The target is a Rap1a/Tai family immunity protein from Lamprocystis: MSPTIRSSALATALIAVMSLSAPASAVDDSSFNYETTKDLLAVCAAGMDAQAQVAAAFGCRAFIEATVQYHDAISDRKKLKRLICYPKGATIAGARDVFLAWGQKNADNTKQMNELPVVGLVRSLAQAYPCR

The starting binder is a nanobody, numbered sequentially rather than by an antibody scheme: QVQLQESGGGLVQAGGSLRLSCAASGSISSNYLMTWYRQAPGKQREWVATMYVDGDGSYASSVEGRFTLSRDNAKNTVYLQMNSLKPEDTAVYYCNLIVNGVSYWGQGTQVTVSS

Predicted structure:
């Protein structure tokens, strides 16, 4: 989400120029619908700047936390084969950063980028922390 | 516990070179993932390059061909060699290291490229 709000009478001047010569951020309101792995990657990337992007930071952390808790609970309760075997002491921030690095490597894989966010997230974590 | 220290930033003329270092405290295994990010004022943090566990490297299109990752495991240090620098490379550069599922960040080092 690009929170560029122009509340002054100088709207045209604000475009100014600015300073904003670079392309806009990859995250926007539609990214927070969490429809695709690409959406979650955009939210998590923006959320690295937690002070400037509070909603993205909490959204990313909450999504990863929920995914991890569900995977673990279903695996334990249903005795299903685990897909992800985390190292002892692994953190949600570590999972986020693994996911982000995986997303950069796979950014051109449009099929994977269009999968549900939880599918991409689990794929990235299972590749980093496979079970035997 | 790992602490990261970036160094090697500074002021350089366009076309020049800098080498950034990210030194990790203590001994770390060779099984880590390291990423450089950068952030210019008023902008979102931008991915620059990642060195994967197998030693393979991946680079943002804006830096590919100009920046090169390398590492010295004896010194627990990873490097970003930045050649042919441009004013748009001006930013604070951060290293991120993931070891055994835990993410570590450095404090950042300023790179300024004057025209």
């Amino acid at each position: 989400m690009s929170p560029t709000i122009r509340s002054s009478a100088l709207a045209t001047a604000l475009i100014a120029v600015m300073s904003l010569s670079a392309p806009a951020s990859a995250v926007d309101d539609s990214s927070f619908n969490y429809e695709t792995t690409k959406d979650l990657l955009a939210v998590c990337a923006a959320g690295m700047d937690a002070q400037a992007q509070v909603a993205a930071a909490f959204g990313c952390r909450a999504f990863i936390e929920a995914t991890v808790q569900y995977h673990d609970a279903i695996s334990d309760r249903k005795k299903l084969k685990r897909l992800i075997c985390y190292p002892k002491g692994a953190t949600i921030a570590g999972a986020r950063d693994v996911f982000l690095a995986w997303g950069q490597k796979n950014a051109d894989n449009t099929k994977q980028m269009n999968e549900l966010p939880v599918v991409g997230l689990v794929r990235s974590l299972a590749q980093a922390y496979p079970c035997r | 516990q790992v602490q990261l220290q970036e160094s090697g930033g500074g002021l350089v003329q366009a076309g020049g070179s800098l080498r950034l270092s990210c030194a990790a405290s203590g001994s770390i295994s060779s099984n880590y993932l390291m990423t450089w990010y950068r952030q210019a004022p008023g902008k979102q943090r931008e991915w620059v390059a990642t060195m994967y566990v197998d030693g393979d490297g991946s680079y943002a299109s804006s830096v590919e061909g100009r920046f090169t990752l390398s590492r010295d495991n004896a010194k627990n240090t990873v490097y970003l060699q930045m050649n042919s620098l441009k004013p748009e490379d001006t930013a604070v550069y951060y290293c991120n290291l993931i070891v055994n599922g835990v993410s570590y960040w450095g404090q950042g080092t300023q790179v300024t490229v004057s025209s």

The site centres on the target's helical stretch from A93 to K105 and the loop before it, with A46 and M48 also involved. The nanobody meets it with its CDR loops and framework residues Y37, Q44, W47 and W105. All structures and effects on binding are computed from predicted interfaces, not measured. Each round mutates the incumbent, the best design so far.

## Round 1

Y52→F alters a CDR2 tyrosine that hydrogen-bonds to the backbone of target A101 and packs against target A101 and K105. Predicted affinity falls sharply. No reliable pose emerges, suggesting that the starting interface leans on the tyrosine's hydroxyl.

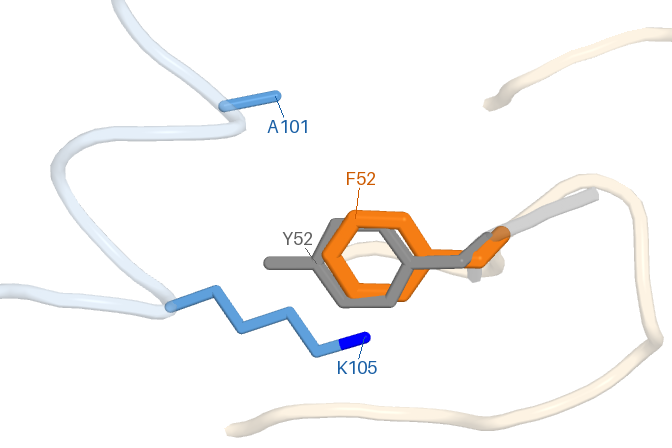
Y52→F is overlaid on the incumbent's pose, with the old side chain gray, the new one orange and target A101 and K105 blue. Only one of the repeated predictions is pictured each time, with dashes for its possible hydrogen bonds; the text counts only contacts that most of the models share.

## Round 2

In L33→I + Y52→F + N96→L + G101→V, binder L33 and Y52 both start against target A101. In CDR3, N96 hydrogen-bonds to target D97, and G101 pairs backbone to backbone with target T91. The variant is a far poorer predicted binder. It has no dependable pose, and round 1 suggests that Y52→F alone could account for that.

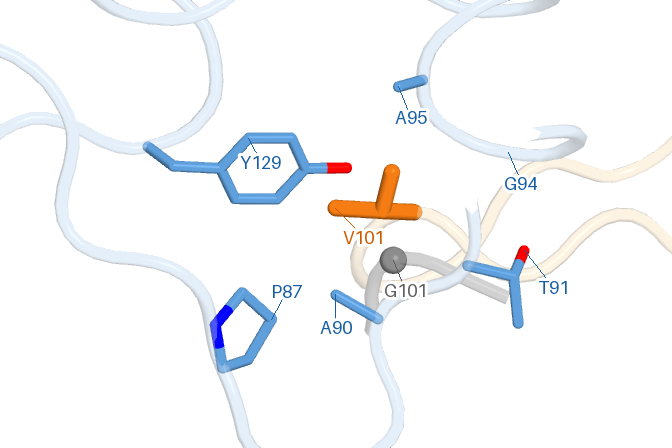
G101→V is shown among target P87, A90, T91, G94, A95 and Y129.

## Round 3

N31→D changes a CDR1 residue with no lasting target contact. The mutation is expected to help, and the variant becomes the incumbent. The aspartate makes no steady contact either, so contacts do not explain the gain.

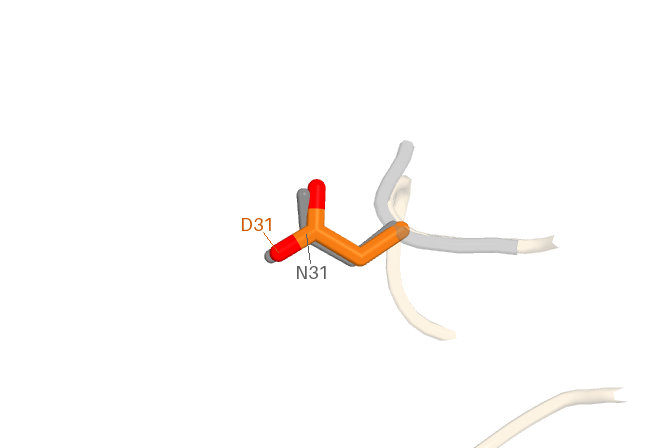
N31→D is shown with no target residue close enough to draw.

## Round 4

Y52→F is tried with D31 in place, where the tyrosine bonds to the target's A101 backbone and rests on its K105. The variant is predicted to bind more weakly. F52 still meets K105, but the hydroxyl's bond is gone, as is that between binder N96 and target D97. The loss may loosen the interface beyond CDR2.

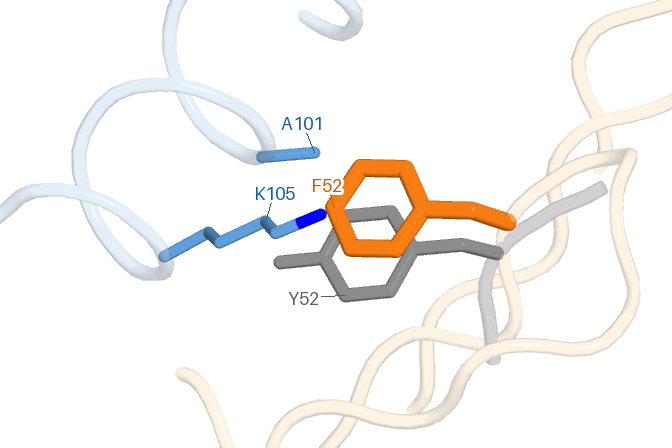
Y52→F appears beside target A101 and K105.

## Round 5

T50→A + I98→R + G101→I + V102→I mostly affects CDR3. Binder I98 packs against target D97 and V98, and G101 pairs with target T91; T50 only grazes target A101, and V102 target G89 and T91. The set is predicted to impair binding severely. The model cannot place the variant with confidence. Larger side chains may crowd CDR3, though no mutation is isolated.

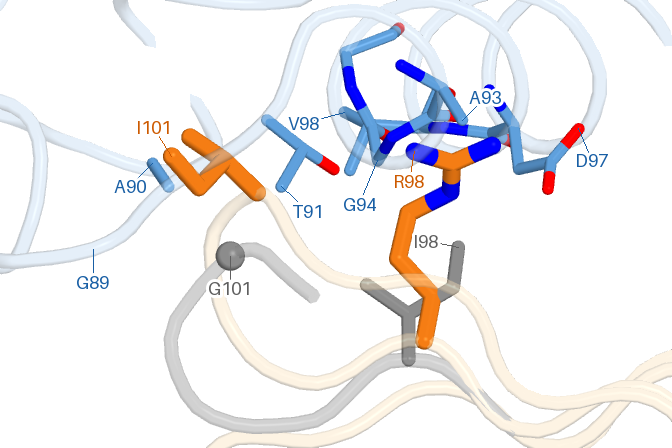
G101→I and I98→R are overlaid on the incumbent's pose near target T91, G94, D97 and V98.

## Round 6

N96→D replaces the binder amide that hydrogen-bonds to target D97. Predicted affinity drops steeply. No credible pose remains, probably because a hydrogen-bond donor has become a negative charge facing another.

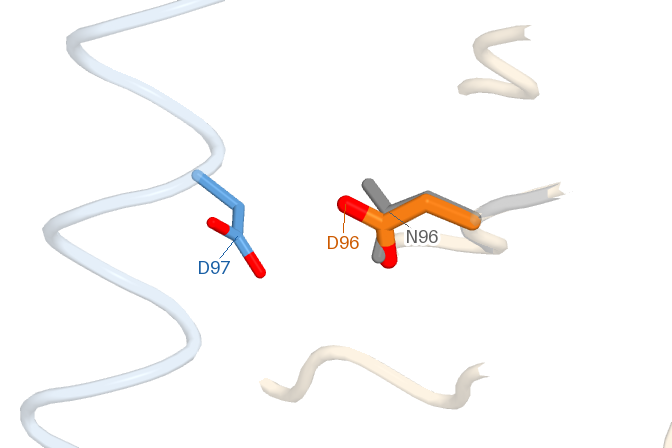
N96→D is overlaid on the incumbent's pose beside target D97.

## Round 7

I98→V shortens the CDR3 side chain lying against target D97 and V98. The variant is predicted to bind more tightly and becomes the incumbent. The valine only brushes target G94, D97, V98 and Y129, while binder L33 now reaches target V98 and binder S103 shifts its packing from target D97 to A93. A hydrogen bond from binder Q39 to target D49 is lost. The smaller residue may let its neighbours settle against the helix.

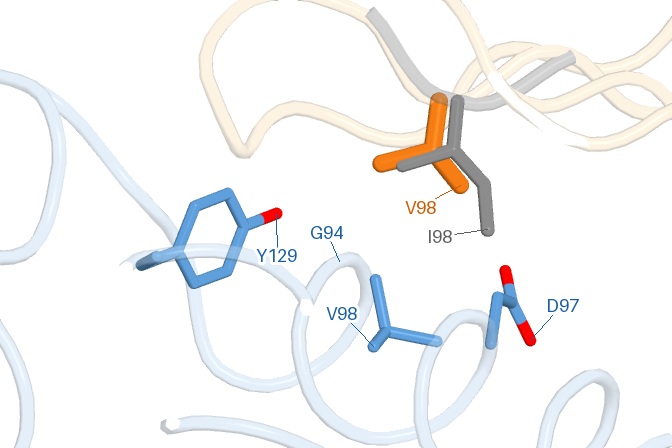
I98→V is shown with target G94, D97, V98 and Y129.

## Round 8

Y52→Q + D56→Q + N96→R + V98→Y replaces binder Y52, against target A101 and K105; D56, salt-bridged to K105; N96, bonded to target D97; and V98, lightly touching the helix. The result is a much poorer predicted binder. Its pose is uncertain, and either lost polar pairings or added bulk in CDR3 could be responsible.

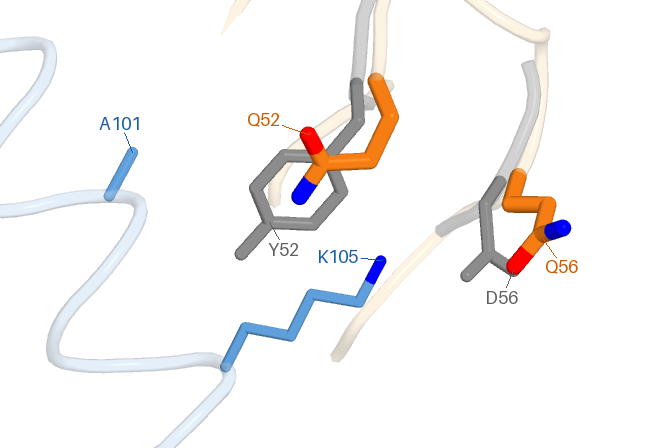
Y52→Q and D56→Q are overlaid on the incumbent's pose near target A101 and K105.

## Round 9

V53→L lengthens a CDR2 residue that has no steady target contact. Predicted affinity is essentially unchanged, and the incumbent stays. The leucine also finds no lasting partner, which likely explains the neutral result.

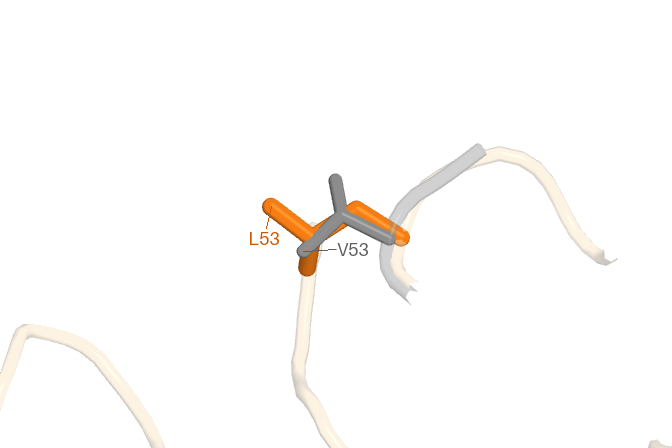
V53→L is shown with no target residue within drawing range.

## Round 10

Y52→F + V53→I + D56→S + V102→G alters binder Y52, against target A101 and K105, and D56, which pairs with that lysine. V53 has no steady contact, and V102 skims target G89 and T91. Together the mutations are expected to hurt. F52 keeps the packing and binder S58 gains contact with K105, but S56 only grazes it. I53 and G102 touch the target lightly. Losing the salt bridge or the tyrosine's hydrogen bond could explain the decline.

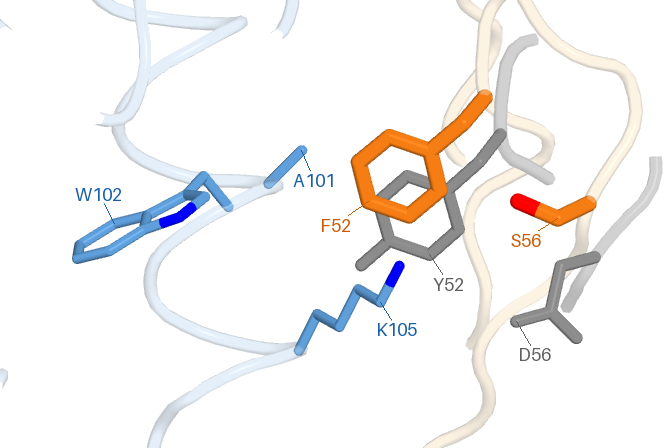
Y52→F and D56→S appear with target A101, W102 and K105.

## Round 11

In D56→T + S58→E + N100→D + V102→T, binder D56 holds the salt bridge to target K105, which S58 brushes. N100 and V102 lightly touch the target loop spanning P87 to T91. Predicted affinity falls. E58 packs against K105 without restoring the bridge, and T56, D100 and T102 make only marginal contact. The missing charge pair, shared with round 10, is the likeliest cause.

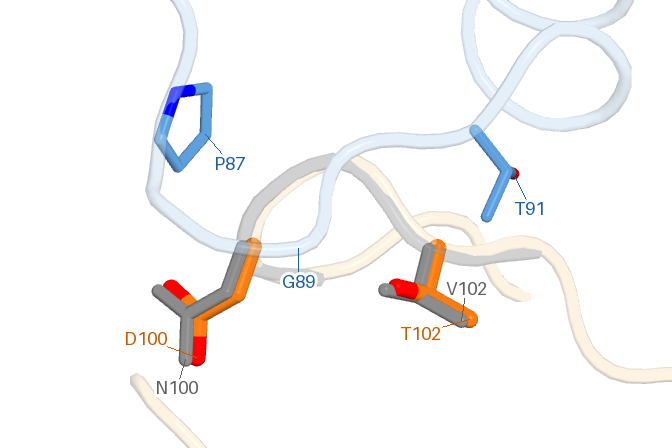
N100→D and V102→T are shown near target P87, G89 and T91.

## Round 12

L33→M + N96→F + N100→W + S103→M replaces binder L33, against target V98 and A101; N100, at the edge of the target loop; and N96 and S103, both hydrogen-bonded to target D97. The variant is predicted to bind far more weakly. No convincing pose is found, plausibly because D97 now faces bulky nonpolar groups instead of donors.

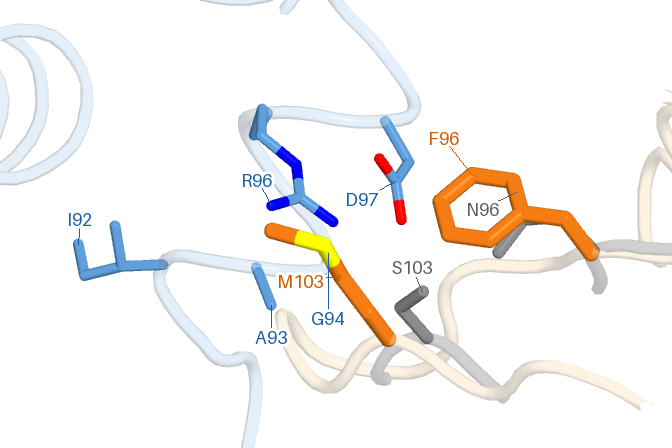
S103→M and N96→F are overlaid on the incumbent's pose near target A93, G94, R96 and D97.

## Round 13

Y52→F returns with D31 and V98 in the binder, the tyrosine still bonded to the target's A101 backbone and packed on A101 and K105. Predicted binding holds about level, and the incumbent stays. F52 keeps the packing and adds target W102, while binder S58 settles against K105. This packing may offset the lost hydrogen bond, so the hydroxyl's value appears to depend on the surrounding sequence.

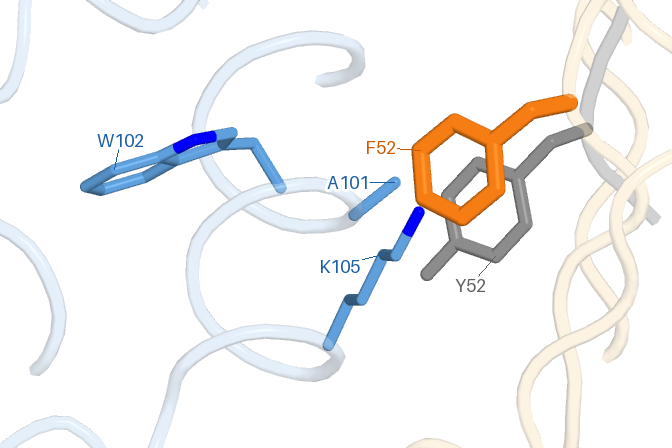
Y52→F is shown against target A101, W102 and K105.

## Round 14

Y52→F + V53→L + G57→I + N100→D combines the same tyrosine mutation with changes at binder V53 and G57, which lack steady contacts, and N100, which skims target P87, K88 and A90. The set is predicted to improve binding and is carried forward. F52 lies against target A101, W102 and K105, and L53 now reaches target A128 and Y129. Binder T50, S58 and V98 gain packing on target A101, K105 and G94 respectively. I57 has no steady contact, and D100 remains peripheral. Broader packing may explain the gain, but Y52→F and V53→L are each neutral alone, so no single mutation can be credited.

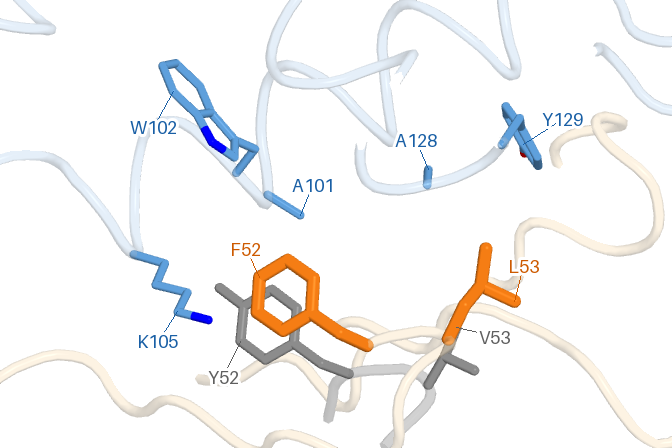
Y52→F and V53→L appear with target A101, W102, K105, A128 and Y129.

## Round 15

L33→K replaces the CDR1 leucine resting on target V98 and A101. The mutation is expected to hurt badly. The variant has no trustworthy pose, probably because it puts a charge against a nonpolar patch.

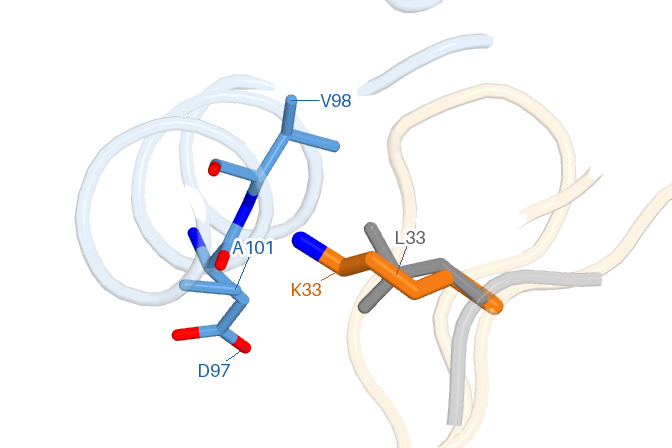
L33→K is overlaid on the incumbent's pose near target D97, V98 and A101.

## The resulting design

The best design comes from round 14 and carries N31→D + Y52→F + V53→L + G57→I + I98→V + N100→D: QVQLQESGGGLVQAGGSLRLSCAASGSISSDYLMTWYRQAPGKQREWVATMFLDGDISYASSVEGRFTLSRDNAKNTVYLQMNSLKPEDTAVYYCNLVVDGVSYWGQGTQVTVSS

It is a far better predicted binder than the start, with a confidently modelled interface.

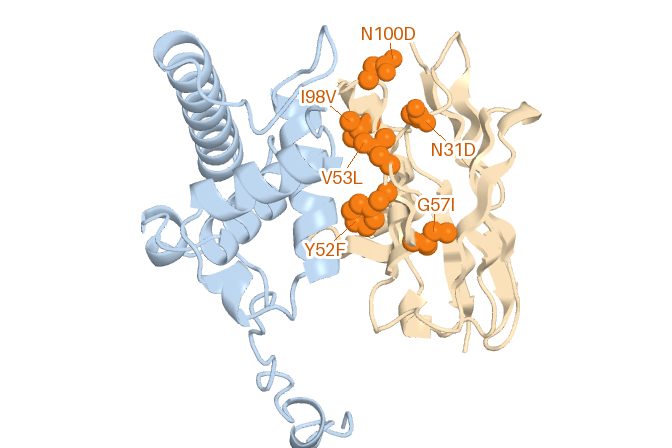
The final complex shows the target in pale blue, the binder in pale orange and side chains that differ from the start as orange spheres.

## What the target wants

The predictions favor a binder that covers the helix's nonpolar surface and satisfies its charges. Target D97 takes neutral hydrogen-bond donors, here binder N96, S103 and W105, and target K105 appears to want an acidic partner at binder position 56. Target V98 and A101 suit a leucine at binder 33. An aromatic ring at binder 52 covers target A101 and K105, with phenylalanine acceptable only in the later backgrounds, and a leucine at 53 can extend the packing to target A128 and Y129.

In CDR3, the predictions prefer valine to isoleucine at 98 and support keeping G101 against target T91, although that glycine is never mutated alone. Aspartate at binder 31 is favored for reasons the contacts do not reveal. Framework Y37 and W105 cover target M48, and W47 meets target Q104, but none is varied. The clearest things to avoid are an acid at binder 96 and a lysine at 33. Combined mutations also argue, less directly, against removing D56 or adding bulk to CDR3 where it meets the helix.